# Fitting a helical minibinder to a SnoaL-like protein

An exposed helix poses a mixed chemical problem. Its nonpolar side chains offer surface to bury, but they lie among polar and charged groups that are costly to strip of water. The site considered here, on a SnoaL-like domain-containing protein from Nocardia, consists of such a helix and a neighbouring strand. All structures and binding effects described below are predicted by computation, and none has been measured.

Target sequence: MIATDLVRQFYATQVHALDDGDFDGYAATFGPGSIFRIAGGPTLRGRDEIVGHSLLMRSERSLRGAIQRHYMFDYSIRAMPSGTCVRACVLTVESSPGRPAIPTGIISCEDLLTPADDGGIWVESRNAELLG

Starting 67-residue minibinder: MKRRKKEISEEAEKLVRKVLSFLKKAAKSGSLGNYVIPLRVLADLLEEFSDELADEAKDILDDYEKR

Co-folded model of the target and the binder:
């Protein structure tokens, strides 16, 4: 069982990489054969597709001068034969010039974390659902 | 009506070029489908900044929709 503090630190690293536009760092938090399923949206297979989707979303915001932040919390961690299953909530917030920061999404995530090649962990699969 | 282009930041231009390169590859491999809607949004937005980049995005969409 991976300790809660290690899981929280892992996701903080992932979210900071995504929010800071460190897409190499973001990609490294996923397994090379990972699957990221977005309910009602794409199924992204492997690091290139996951990063490509994030680049597309960030490009639109960057043209508008908007920034986005992800806040991940309420971790429920469970050991499974295939790895460590984590259920969490994600709040997204966007700020644009001349507007206050506003919530833009409430997301439910369910992840399978597995050992990475470097001795750390990575996301082997993610199921995400926009709730509102 | 003014026809001036908005200034595109160096960071935004780099991001747009990276994503368009990725989407060209995705289109060739048959995996563009789930990106069509957000790519169309991006193409329309790019018209305010760069005819070159907007045309590139539209070409990817046009080629996909003809297949």

The binder lays two helices against the target helix, from around E49 to L63, and its second helix also reaches the target strand at G41, P42 and L44. Each trial mutates the current lead, initially this starting design, and is judged against it. Target residues are marked as such; all others belong to the binder.

## Trial 1: N34D+L46I

N34D+L46I scores below the current lead. In the lead's second helix, N34 rests on target G41 and P42, and L46 on target L63. The variant cannot be placed reliably, so its contacts offer no explanation.

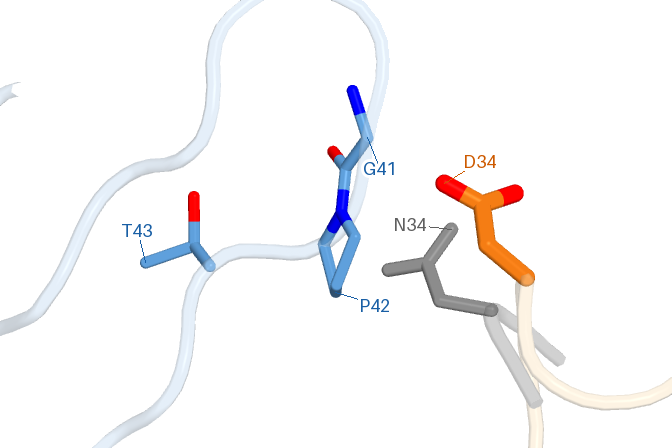
N34D, overlaid on the earlier pose near target G41, P42 and T43, with the old side chain gray, the new one orange and target residues blue. Here and below, any dashes link polar atoms that lie close in one sampled model; the discussion ignores those that don't recur across predictions.

## Trial 2: V19A+V41R

V19A+V41R scores far above the starting design and becomes the current lead. In the first helix, V19 touches target L55 and L56, whereas alanine here touches only the former. V41 grazes target E60, while R41 finds no stable partner. A12 also gains target L63. A smaller residue at 19 may let the helix settle better, although the two mutations are not tested separately.

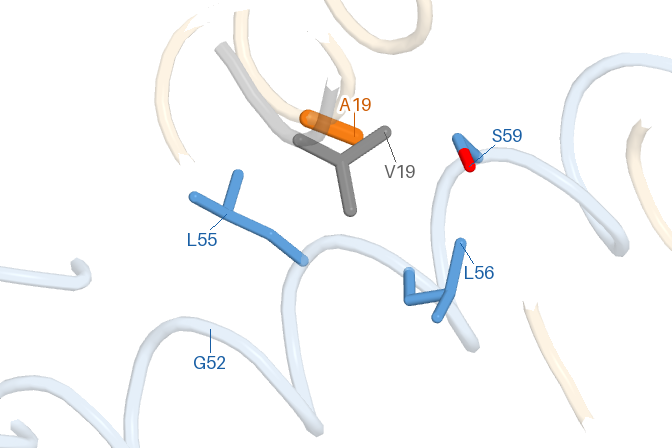
V19A beside target G52, L55, L56 and S59.

## Trial 3: A19M+F22S

With A19M+F22S, the design scores far below the current lead. Methionine reaches target L56 as well as L55, but serine only skims target G52 and L55, where the F22 ring lies against target D48 and G52. Glycine leaves backbone exposed for a flat ring to cover, so losing that cover is a plausible cost, as is added bulk at 19.

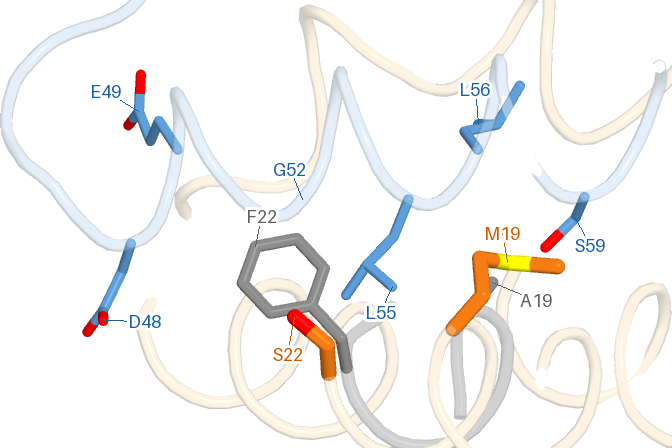
A19M+F22S with target D48, E49, G52, L55, L56 and S59.

## Trial 4: A12D+Y35H

A12D+Y35H scores above the current lead, and both mutations are carried forward. Aspartate keeps alanine's contacts with target S62 and L63 and adds a hydrogen bond to the serine. Histidine settles on target P42, giving up tyrosine's packing against target H53 and L56 and its hydrogen bond to the target E49 backbone. A backbone hydrogen bond also appears between L15 and target S59. Either the new bonds or the smaller ring could account for the gain.

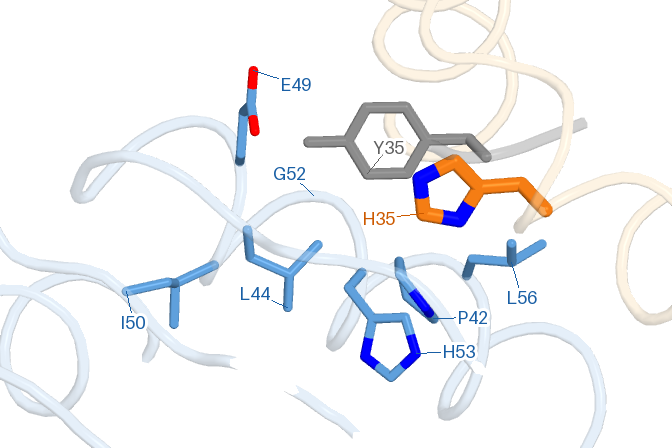
Y35H among target P42, L44, E49, H53 and L56.

## Trial 5: S31R+P38V

S31R+P38V scores about level with the current lead and is not kept. S31 has no lasting contact, whereas arginine forms a salt bridge with target E49 and a hydrogen bond to the target T43 backbone. Valine, like proline, covers target L56 and M57. Repulsion from nearby target R45, or loss of the bond to target S59, may offset the new interactions.

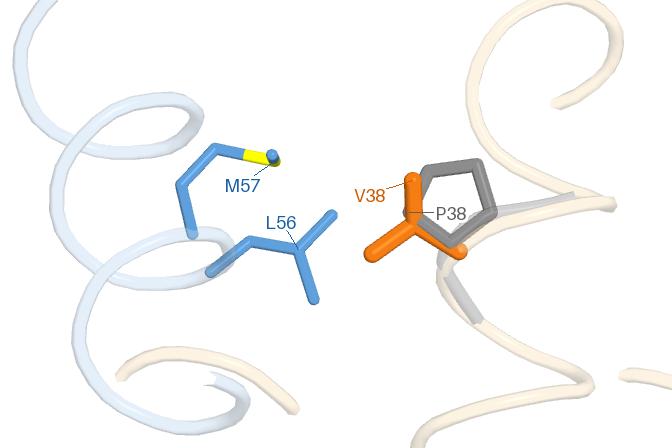
P38V against target L56 and M57.

## Trial 6: V16S+H35E+L42N

The combination V16S+H35E+L42N scores far below the current lead. Serine trades valine's contact with target L63 for a hydrogen bond to target S59. E35 keeps target P42 and bonds to target H53, while N42 retains target L56 but loses target S59. The new hydrogen bonds may not repay the cost of taking polar groups out of water and sacrificing two hydrophobic side chains.

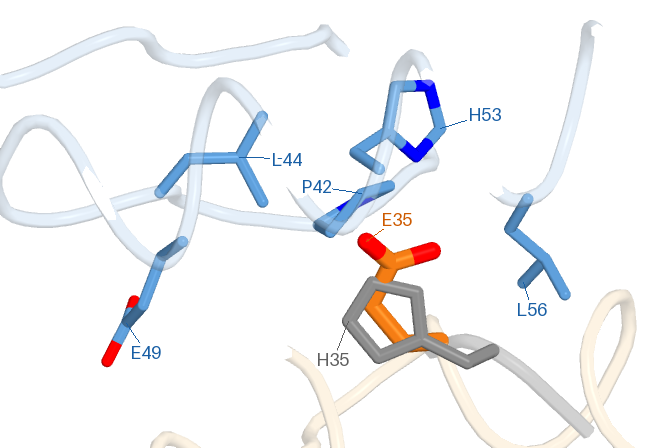
H35E near target P42, L44, E49, H53 and L56.

## Trial 7: M1S+P38V

M1S+P38V scores about the same as the current lead, which stays in place. Neither residue at position 1 engages the target. V38 adds target E60 to proline's contacts with target L56 and M57, but the backbone bond to target S59 again disappears. Valine appears tolerated, with no evident advantage.

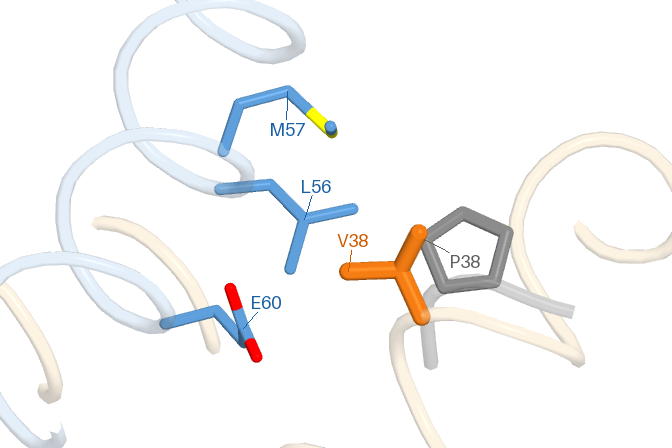
P38V facing target L56, M57 and E60.

## Trial 8: L15M+F22R

The L15M+F22R variant scores below the current lead. Methionine stays on target R58 without leucine's backbone bond to target S59. Arginine leaves the ring's seat over target E49, G52 and H53 to touch target V51 and pair with target D48. An exposed salt bridge may be a poor exchange for aromatic packing.

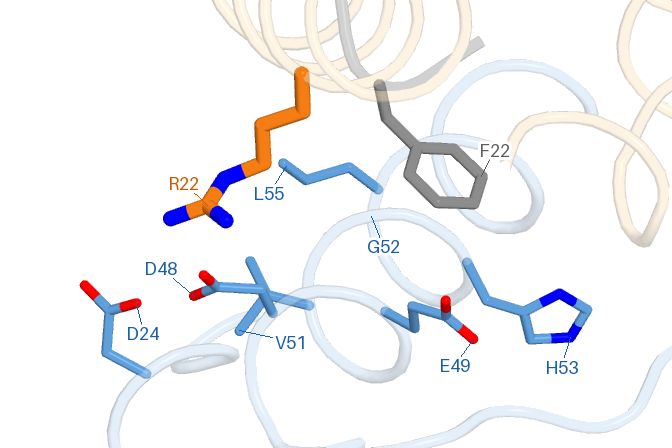
F22R with target D48, E49, V51, G52 and H53.

## Trial 9: A19V+F22M+L23T

A19V+F22M+L23T scores far below the current lead. Valine touches target L55 and L56, as alanine does in this lead. M22 shifts from target E49, G52 and H53 to target L55, and threonine retains little of leucine's contact with target L56. Hydrophobicity alone may be insufficient at 22, though the other mutations could share the blame.

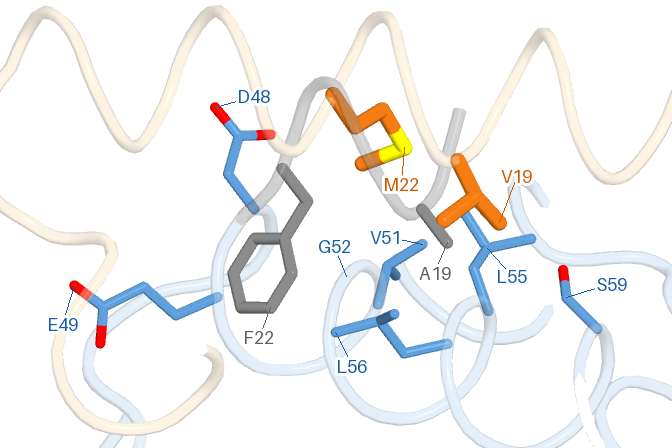
F22M and A19V along target E49, G52, L55 and L56.

## Trial 10: L15T+N34P+P38V

L15T+N34P+P38V scores above the current lead and replaces it. Threonine exchanges target R58 for packing against target L55 and S59, preserving the backbone bond. Proline keeps asparagine's contacts with target G41 and P42 and may stiffen the beginning of the second helix. V38 extends to target E60, with which R41 now forms a salt bridge. The gain comes although D12 loses its bond to target S62, and D12 and V16 lose target L63. Since P38V brings no gain in trials 5 and 7, the other mutations or the combination probably matter.

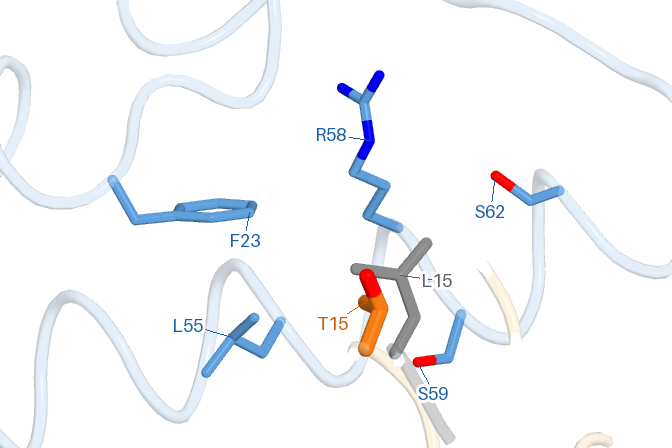
L15T beside target F23, L55, R58, S59 and S62.

## Trial 11: F22N+R41Q

With F22N+R41Q, the binder scores far below the current lead. Asparagine keeps only target G52 from the ring's footprint, and neutral glutamine loses the salt bridge to target E60. Each helix gives up an interaction, and either loss could be important.

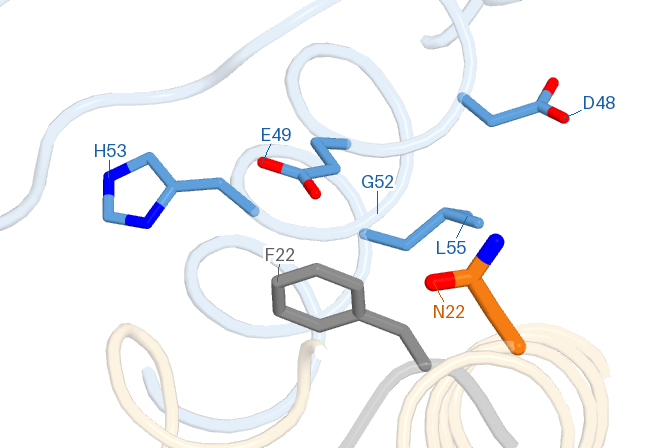
F22N near target D48, E49, G52, H53 and L55.

## Trial 12: L23F+L42A

L23F+L42A scores far below the current lead. In the lead, L23 meets target L56 and L42 meets target S59; the variant has no dependable binding geometry. Crowding at 23 or a cavity at 42 is conceivable, but no contacts confirm either.

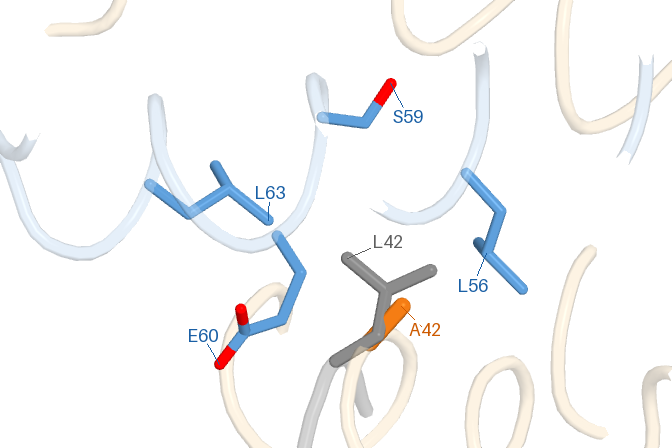
L42A with target L56, S59, E60 and L63.

## Trial 13: D12R+L23I+H35E

Together, D12R+L23I+H35E score far below the current lead. Where D12 only brushes target S62, arginine bonds to it and reaches target L63. I23 keeps target L56. E35 retains target P42 but swaps target L56 for M57 and a hydrogen bond to target H53. Meanwhile T15 loses target S59 and I8 loses target L63. Both variants containing H35E fare badly, which suggests, without isolating it, a penalty for partly burying this charge.

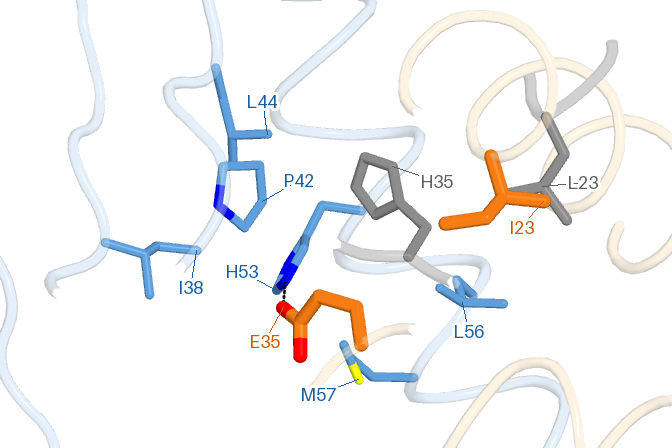
H35E and L23I among target P42, L44, H53, L56 and M57.

## Trial 14: L45E+L46K

The pair L45E+L46K scores far below the current lead. Both leucines normally cover target L63, and L45 also lies along target E60 and R64. No reliable arrangement emerges for the variant. Charges probably suit this nonpolar cluster poorly, and E45 could also repel target E60.

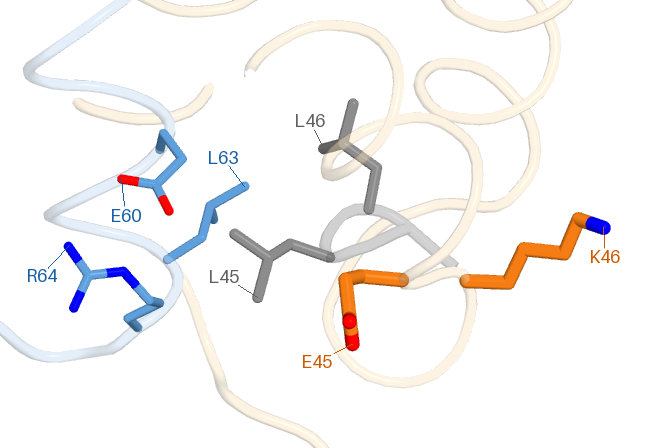
L45E+L46K, overlaid on the earlier pose beside target E60, L63 and R64.

## Trial 15: A19M+F22Y+P34L

A19M+F22Y+P34L scores far below the current lead. It enlarges the residues facing target L55 and L56 (A19), target E49, G52 and H53 (F22), and target G41 and P42 (P34). Crowding is a reasonable guess, but the variant's placement is too uncertain to identify a cause.

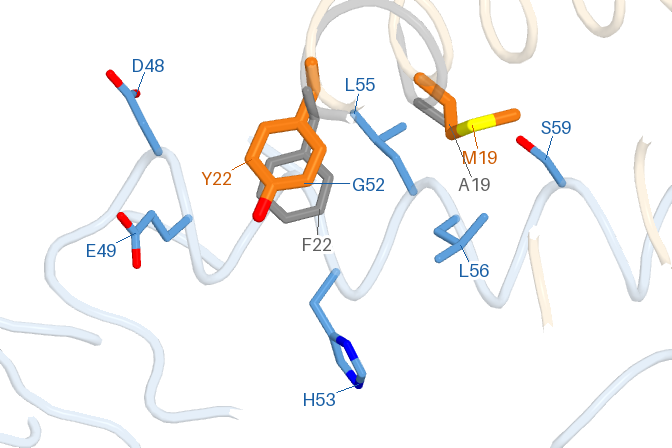
F22Y and A19M, overlaid on the earlier pose along target E49, G52, H53, L55 and L56.

## Trial 16: T15I+K24R

T15I+K24R scores on a par with the current lead and is not adopted. Isoleucine moves from target L55 to R58 but keeps both the packing and the backbone bond at target S59, suggesting that threonine's hydroxyl is dispensable. Position 24 has no consistent target contact with either side chain.

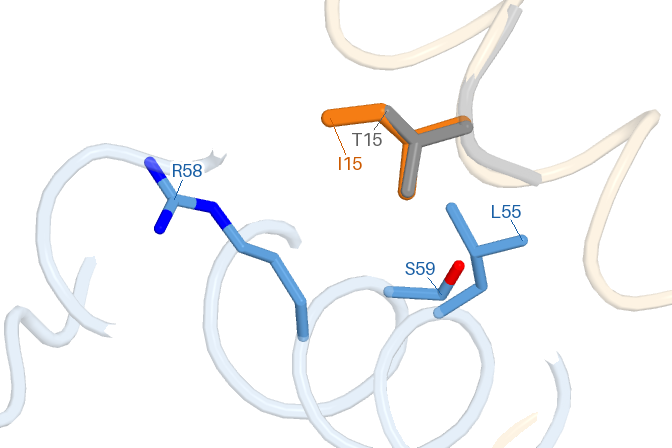
T15I beside target L55, R58 and S59.

## Trial 17: V38Y+F49L

V38Y+F49L scores below the current lead. Tyrosine holds target L56 and M57 but loses target E60, while L49 touches target L63 as phenylalanine does. D12 and V16 regain earlier contacts and T15 loses target L55, so the contacts give no clear explanation.

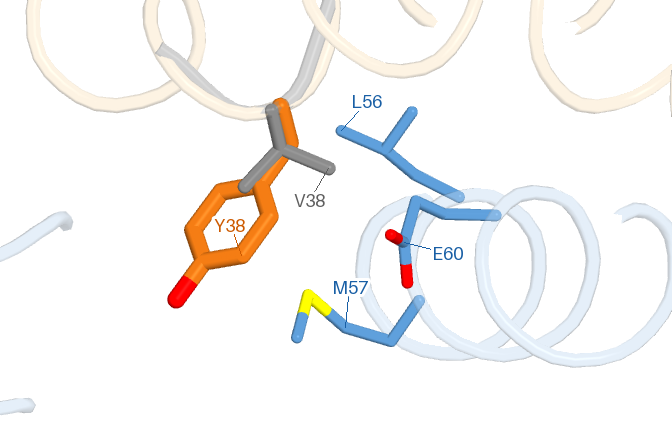
V38Y against target L56, M57 and E60.

## The resulting design

The best design comes from trial 10 and carries A12D+L15T+V19A+N34P+Y35H+P38V+V41R. It scores far above the start, and its interface is predicted with confidence.

Final sequence: MKRRKKEISEEDEKTVRKALSFLKKAAKSGSLGPHVIVLRRLADLLEEFSDELADEAKDILDDYEKR

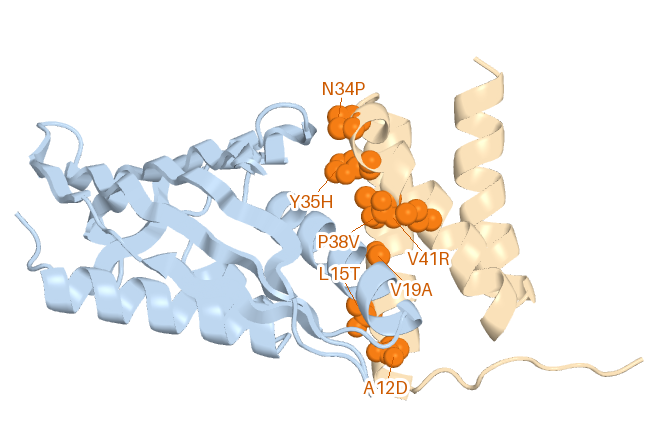
The final complex, with the target pale blue, the binder pale orange and side chains that differ from the start as orange spheres.

## What this target wants from a binder

On the first helix, the predictions favor phenylalanine at 22 over target G52, a small alanine at 19 against target L55 and L56, and leucine at 23 beside target L56. Every variant that replaces F22 or enlarges A19 scores lower, although always alongside other mutations. Position 15 accepts threonine or isoleucine, both preserving the backbone bond to target S59.

On the second helix, they favor P34 and H35 against the target strand, a compact residue such as valine at 38, and R41 within reach of target E60. Hydrophobic residues complete the interface: L42 lies on target S59, while L45, L46 and F49 join the loop residue I8 around target L63.

The predictions disfavor combinations that make these hydrophobic positions polar, place glutamate at 35 or add bulk at closely fitted sites. Extra hydrogen bonds and salt bridges do not reliably improve predicted binding, and they appear most useful when the nonpolar packing is largely preserved.